The starting design was a 122-residue nanobody with no dependable modelled position on its target, an HPr-rel-A system PqqD family protein from Pseudomonadota. All structures and binding outcomes described here were computed, not measured.

Target sequence: MRYRAAAPDTLLRRELDMLVAVFHRSSGITHLLASPAPEILETLAAGPLDRDELLARLGEAFELGDGGADALAARLDELVVAGLVEAEPIGAA

Starting nanobody: EVQLVESGGGLVQPGRSLTLSCAASGFTLSNYYMGWYRQAPGKQRELVAAINGGGIFYADSVKGRFTISRDNAKNSIYLQMNSLRPEDTALYYCALALSRSIISLDGAGLYWGQGTQVTVSS

Structure prediction before any mutation:
Amino acid sequence: MRYRAAAPDTLLRRELDMLVAVFHRSSGITHLLASPAPEILETLAAGPLDRDELLARLGEAFELGDGGADALAARLDELVVAGLVEAEPIGAA
Amino acid sequence: EVQLVESGGGLVQPGRSLTLSCAASGFTLSNYYMGWYRQAPGKQRELVAAINGGGIFYADSVKGRFTISRDNAKNSIYLQMNSLRPEDTALYYCALALSRSIISLDGAGLYWGQGTQVTVSS
Repeated sequence: MRYRAAAPDTLLRRELDMLVAVFHRSSGITHLLASPAPEILETLAAGPLDRDELLARLGEAFELGDGGADALAARLDELVVAGLVEAEPIGAA
Repeated sequence: EVQLVESGGGLVQPGRSLTLSCAASGFTLSNYYMGWYRQAPGKQRELVAAINGGGIFYADSVKGRFTISRDNAKNSIYLQMNSLRPEDTALYYCALALSRSIISLDGAGLYWGQGTQVTVSS
């Protein structure tokens, strides 16, 4: 699976104390994001990545624990459901 | 099945306090996002306060007056509302997200309680 963040011009973000508010212009929905969701979006802003590439970049900056890949997959699924990340199967396109 | 039951609403004068409670069953709250939303007549439902394992959020209109808390042993969340104003009049809903990192302000995809009415009037 390759993951792509929503286009930067569709997102307005505002940092709050411990959270990040993101307004998604395309849906008109504002989301409150807790770590590591904002960091995932930031890392994907430079271009699409697969899960292993994303895990490697986040793993250097963040301690994801023993189930790091499974934890990342769960957070990515939450972002996909919210419409802030797109998932594309590798080899399907 | 997930059930959320709110209580503690009522009619109060401006400047007074209320505590809302929300008991969950059929689901262990752990670190999932829960929140209090409110809807005044003719207005859209808005997020008032939210809590997960790592953080708490308050809408600007209630910051400093309202306090959200969670008691995992009782599988419950609470909203302490101090210095109530007429504009706080609304139907207050407890909500649960099946997400640890995201909650939407419009409440899409949430589990909801039945609501408890808070009326602040002279």

Residues are numbered sequentially along each chain, not by an antibody scheme. Each variant was built on and compared with the reference, the best design up to that point.

The first variant carried S99Y in CDR3, where Ser99 had no assignable partners. The binder was predicted to attach less firmly. Its placement remained uncertain, so contacts could not explain the loss.

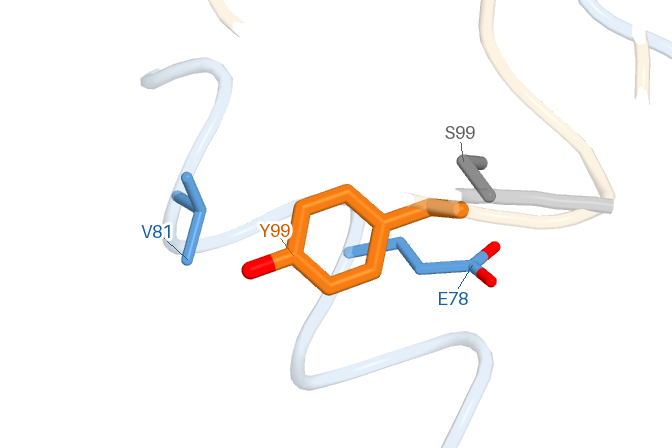
S99Y with target Glu78 and Val81; close-ups show the old side chain in gray, the new in orange and target residues in blue. The close-ups each come from a single predicted structure, whose polar contacts are dashed; the discussion ignores those that don't recur across predictions.

S99G removed the same serine's side chain. Following this mutation, the nanobody was expected to bind less tightly. Glycine may have loosened the loop, but there was no reliable pose to check.

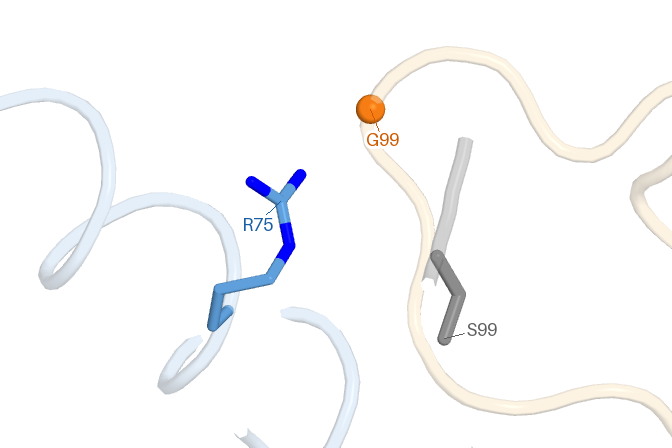
S99G with target Arg75, the old binder laid onto the new pose.

S101N replaced another CDR3 serine whose partners were unknown. The computed outcome for engagement was a loss. The complex was again too uncertain to supply a reason.

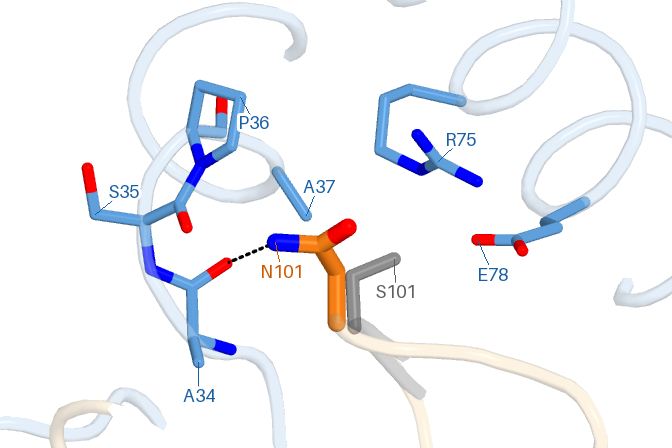
S101N with target Ala34 to Ala37, Arg75 and Glu78.

I102L and S104H changed two more unplaced CDR3 residues. Carrying both, the binder was modelled as attaching less firmly. It found no settled position, and the two effects could not be separated.

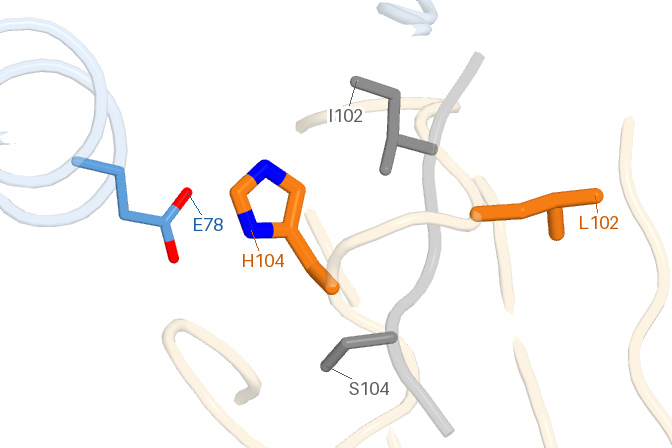
I102L and S104H with target Glu78, the old binder laid onto the new pose.

G53S and G55W added side chains to two CDR2 glycines with no established contacts. Weaker binding was predicted to follow. Lost backbone freedom was a possible cause, although the pose stayed unresolved.

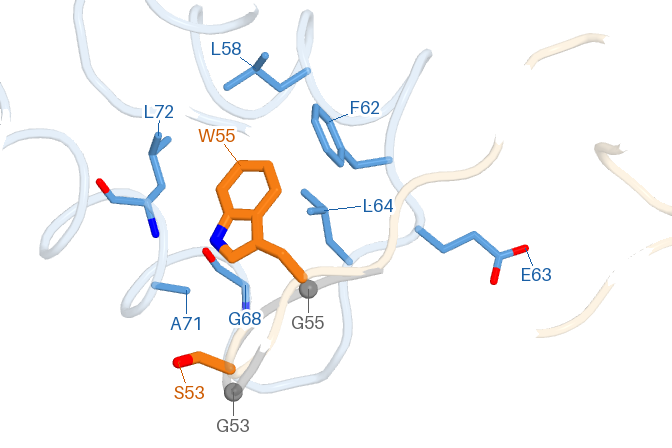
G53S and G55W with target residues including Leu58, Phe62 and Leu72, the old binder laid onto the new pose.

Y33F removed the hydroxyl from CDR1 Tyr33, also without known partners. The predicted outcome was a large improvement, and this variant became the reference. The nanobody now had a well-defined position, with Phe33 against target Leu19 and Ala34, and CDR3 paired backbone to backbone with a target strand. This nonpolar patch probably suited a bare ring because burying a hydroxyl without a hydrogen-bond partner is costly.

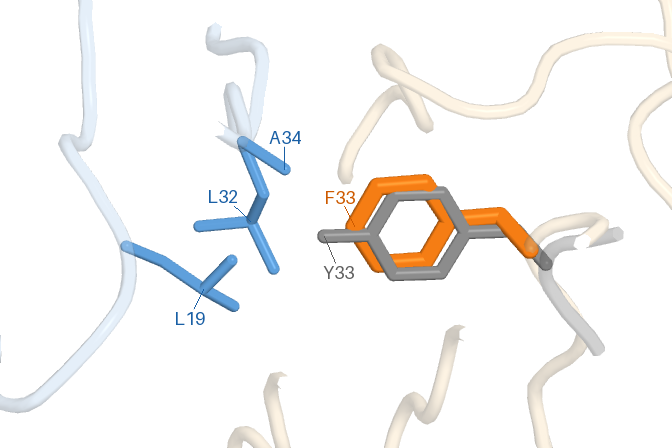
Y33F with target Leu19, Leu32 and Ala34.

F57W and L105K came together. CDR2 Phe57 had rested on target Leu16 and Leu32, while CDR3 Leu105 had touched target Thr30 and Leu32 and shared a backbone hydrogen bond with Thr30. Carrying the pair, the binder was predicted to attach far less firmly. Trp57 kept both partners and Lys105 kept Thr30, but the lysine lost Leu32, and binder Arg100 no longer lay against target Arg75. A charge beside the hydrophobic patch, an oversized ring, or both could have been responsible.

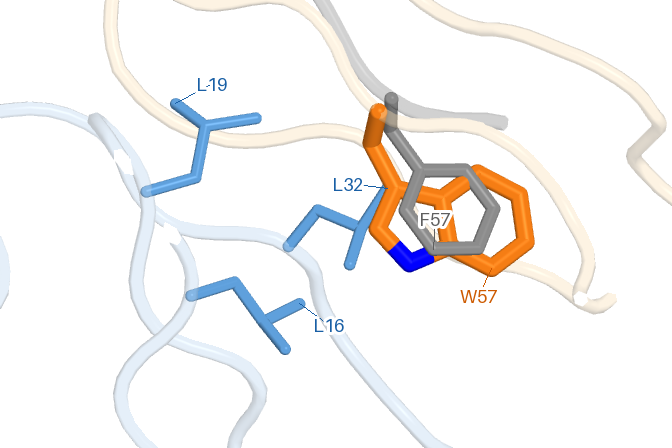
F57W with target Leu16, Leu19 and Leu32.

S99Y was then applied to the Phe33 reference, where Ser99 touched and hydrogen-bonded to Glu78 on a target helix. Following it, binding was expected to be less tight. Tyr99 lay against target Glu78 and Val81 without the hydrogen bond, and binder Ile102 lost target Ala82. A small hydroxyl-bearing residue apparently served better here than added surface.

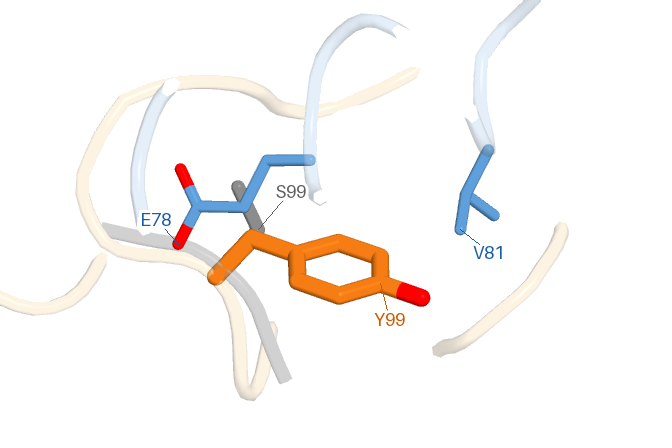
S99Y with target Glu78 and Val81.

S101M replaced a serine that hydrogen-bonded to target Glu78 through both side chain and backbone, and paired with the backbone of target Ala34. The computed outcome was essentially no change, and Ser101 stayed. Met101 kept the Ala34 bond and touched target Pro36, Ala37, Arg75, Glu78 and Leu79. Both bonds to Glu78 disappeared, as did binder Arg100's backbone bond to Glu78 and its packing against Arg75. The new packing seemed roughly to repay these losses.

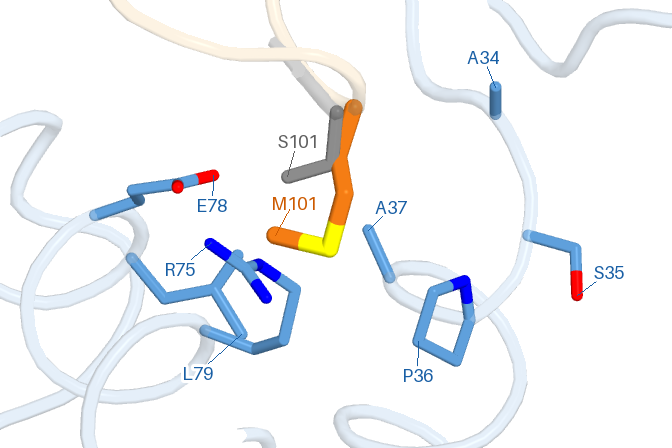
S101M with target Ala34 to Ala37, Arg75, Glu78 and Leu79.

D106Q altered a CDR3 aspartate that leaned on target Ile29. With glutamine, the binder was predicted to attach more firmly, and the mutation joined Y33F in the reference. Gln106 retained Ile29 and added hydrogen bonds to the backbone of target Gly28 and Thr30. Its longer reach and its amide, which can both donate and accept hydrogen bonds, probably suited the strand's exposed backbone.

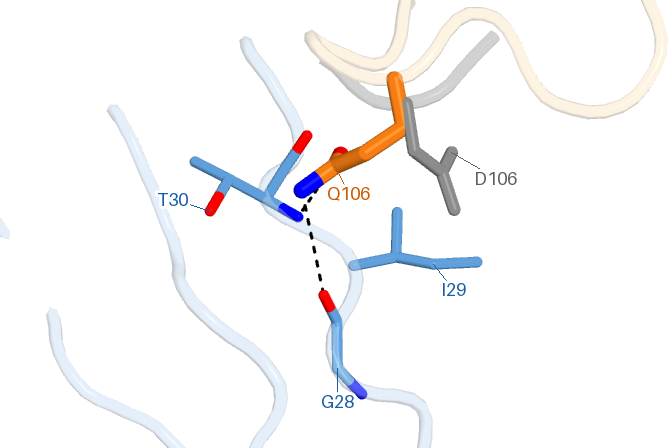
D106Q with target Gly28, Ile29 and Thr30.

Q106N shortened that glutamine, with its contacts to target Gly28, Ile29 and Thr30, by one methylene. The nanobody was then expected to bind less tightly. Asn106 still touched Ile29 but made neither hydrogen bond, and a new bond from binder Ser104 to target His31 did not compensate. The amide apparently needed glutamine's length.

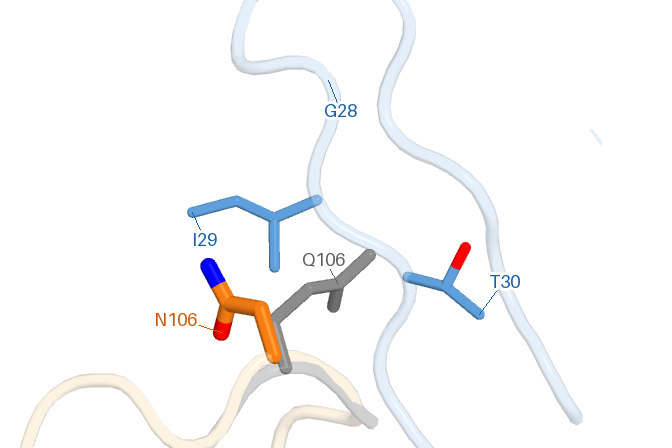
Q106N with target Gly28, Ile29 and Thr30.

I56T was combined with I103F. CDR2 Ile56 had only grazed target Met18 and Leu19, whereas CDR3 Ile103 had lain against target Leu32 and paired with its backbone. The modelled outcome was a loss. Thr56 grazed only Leu19, and Phe103 kept both Leu32 interactions. Elsewhere in the binder, Phe33 gained contact with Leu32, Ser104 bonded to target His31, and Arg100 stopped packing against target Arg75. These shifts did not clearly explain the result or implicate either mutation.

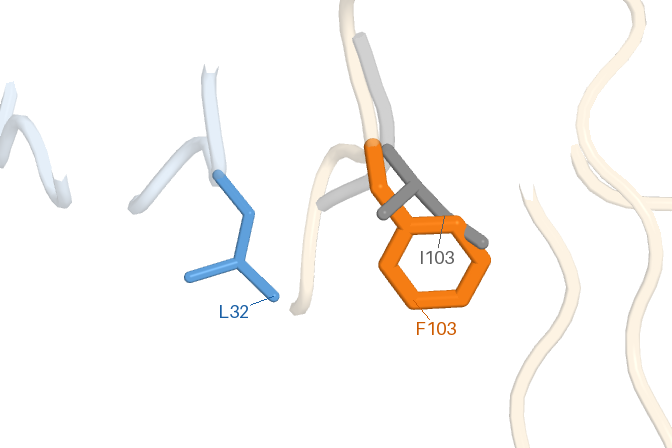
I103F with target Leu32.

F33Y restored the hydroxyl to the ring that sat on target Leu19 and Ala34. Carrying it, the binder was predicted to hold less firmly. Tyr33 kept Ala34 but lost Leu19, which binder Phe57 now touched. This supported the inference that the patch preferred a wholly nonpolar ring at position 33.

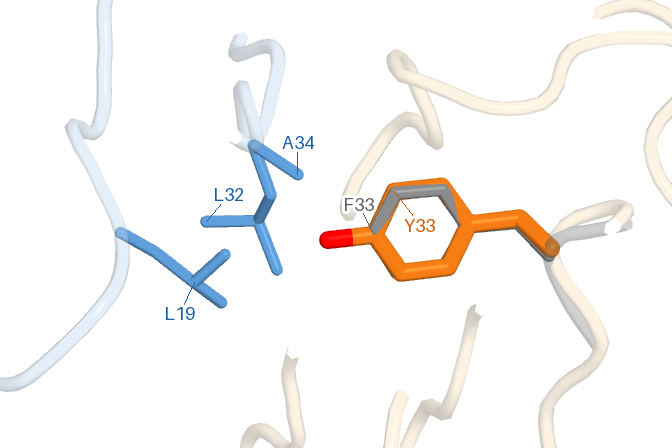
F33Y with target Leu19, Leu32 and Ala34.

I102V trimmed a CDR3 isoleucine lodged between the target's strand (His31, Leu33) and helix (Glu78, Leu79). Following it, the nanobody was expected to bind about as tightly as the reference, which kept Ile102. Val102 lost Glu78 but held the other three, suggesting that the missing methyl group contributed little.

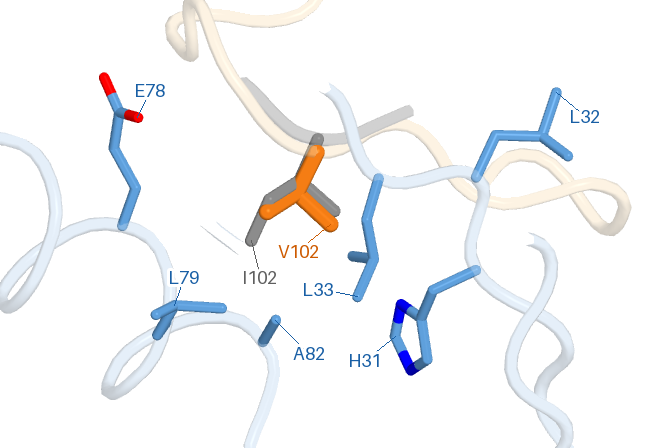
I102V with target His31 to Leu33, Glu78, Leu79 and Ala82.

G55Y was paired with I103F. Binder Gly55 had brushed target Met18 and Leu19, and Ile103 had held target Leu32 by packing and backbone bonding. The computed outcome was a large loss. Tyr55 pressed against target Met18, Leu19 and Ala34, Phe103 retained its Leu32 interactions, and binder Ser104 bonded to target His31, so the contacts did not account for the drop. Strain from replacing glycine or crowding by either ring was possible. Both I103F variants fared poorly, but neither isolated that mutation.

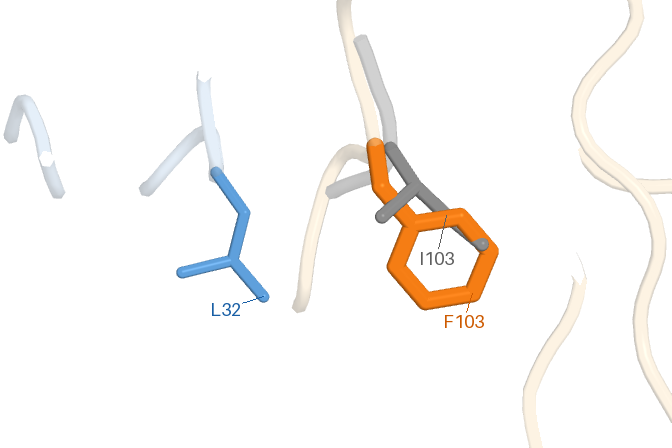
I103F with target Leu32.

F57I came with R100E. Phe57 had covered target Leu16 and Leu32, and CDR3 Arg100 had lain against the like-charged target Arg75 while its backbone bonded to target Glu78. With both mutations, the binder was modelled as attaching less firmly. Glu100 kept those contacts and formed a salt bridge with Arg75, while Ile57 exchanged Leu32 for target Leu19. Binder Leu105 also lost Leu32, Gln106 gave up target Gly28 for more contact with Thr30, and binder Ala108 reached target Ile29. Uncovering Leu32 may have outweighed the salt bridge, although the charge reversal was never assessed alone.

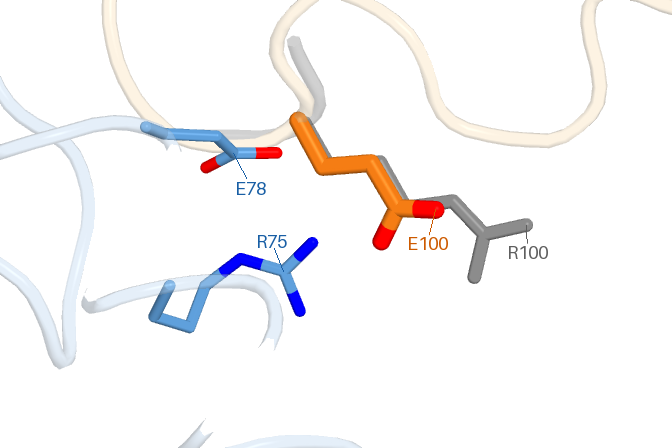
R100E with target Arg75 and Glu78.

F57L changed only the ring that lay on target Leu16 and Leu32. Looser binding was predicted to follow. Leu57 touched both and added target Leu19, but binder Leu105 again lost Leu32. An aromatic ring at position 57 may have helped organize the neighbouring packing in a way that neither aliphatic residue did.

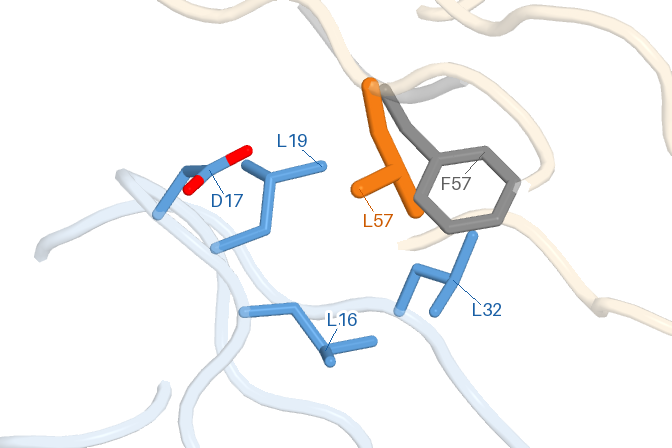
F57L with target Leu16, Asp17, Leu19 and Leu32.

F57Y and L105V altered two binder residues that shared target Leu32, with Phe57 also touching target Leu16 and Leu105 holding target Thr30. The predicted outcome was an improvement, and both were carried forward. Tyr57 and Val105 kept the same partners, including the backbone bond to Thr30, so the contacts left the gain unexplained. Valine's preference for strand conformations or tyrosine's more polar ring edge might have helped, but neither could be credited alone.

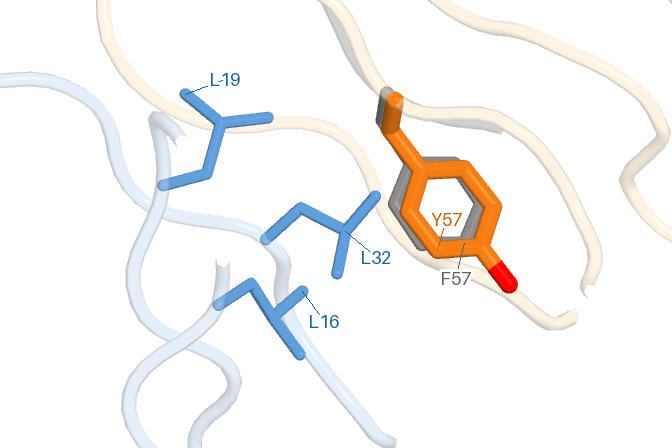
F57Y with target Leu16, Leu19 and Leu32.

That variant, carrying Y33F, F57Y, L105V and D106Q, was the best overall. It had a confidently modelled interface and was predicted to bind far better than the start.

Final nanobody: EVQLVESGGGLVQPGRSLTLSCAASGFTLSNYFMGWYRQAPGKQRELVAAINGGGIYYADSVKGRFTISRDNAKNSIYLQMNSLRPEDTALYYCALALSRSIISVQGAGLYWGQGTQVTVSS

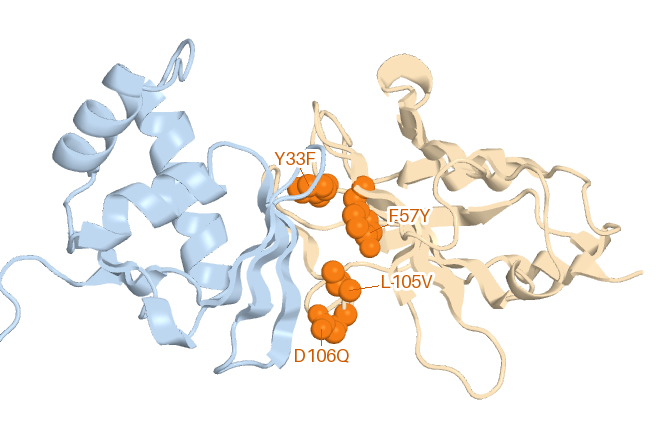
The final complex, with the target in pale blue, the binder in pale orange and the side chains changed by Y33F, F57Y, L105V and D106Q as orange spheres.

Overall, the predictions favored a CDR3 running along the target strand, with the backbones of binder residues 101, 103 and 105 bonded to target Ala34, Leu32 and Thr30, and Gln106 reaching the backbone of Gly28 and Thr30. They also favored hydrophobic cover beside that strand: binder Phe33 on target Leu19 and Ala34, a six-membered ring at 57 on Leu16 and Leu32, and framework Leu47, Ile103 and an aliphatic residue at 105 around Leu32. Tyr57 with Val105 was the best pairing tried. Toward the helix, they favored binder Ser99 bonding to target Glu78, serine or methionine at 101, and isoleucine or valine at 102.

The predictions argued against tyrosine at binder positions 33 and 99, leucine at 57, and the shorter aspartate or asparagine at 106. Aromatic residues at 55 or 103, tryptophan or isoleucine at 57, and lysine at 105 also looked best avoided, although that evidence came only from paired mutations.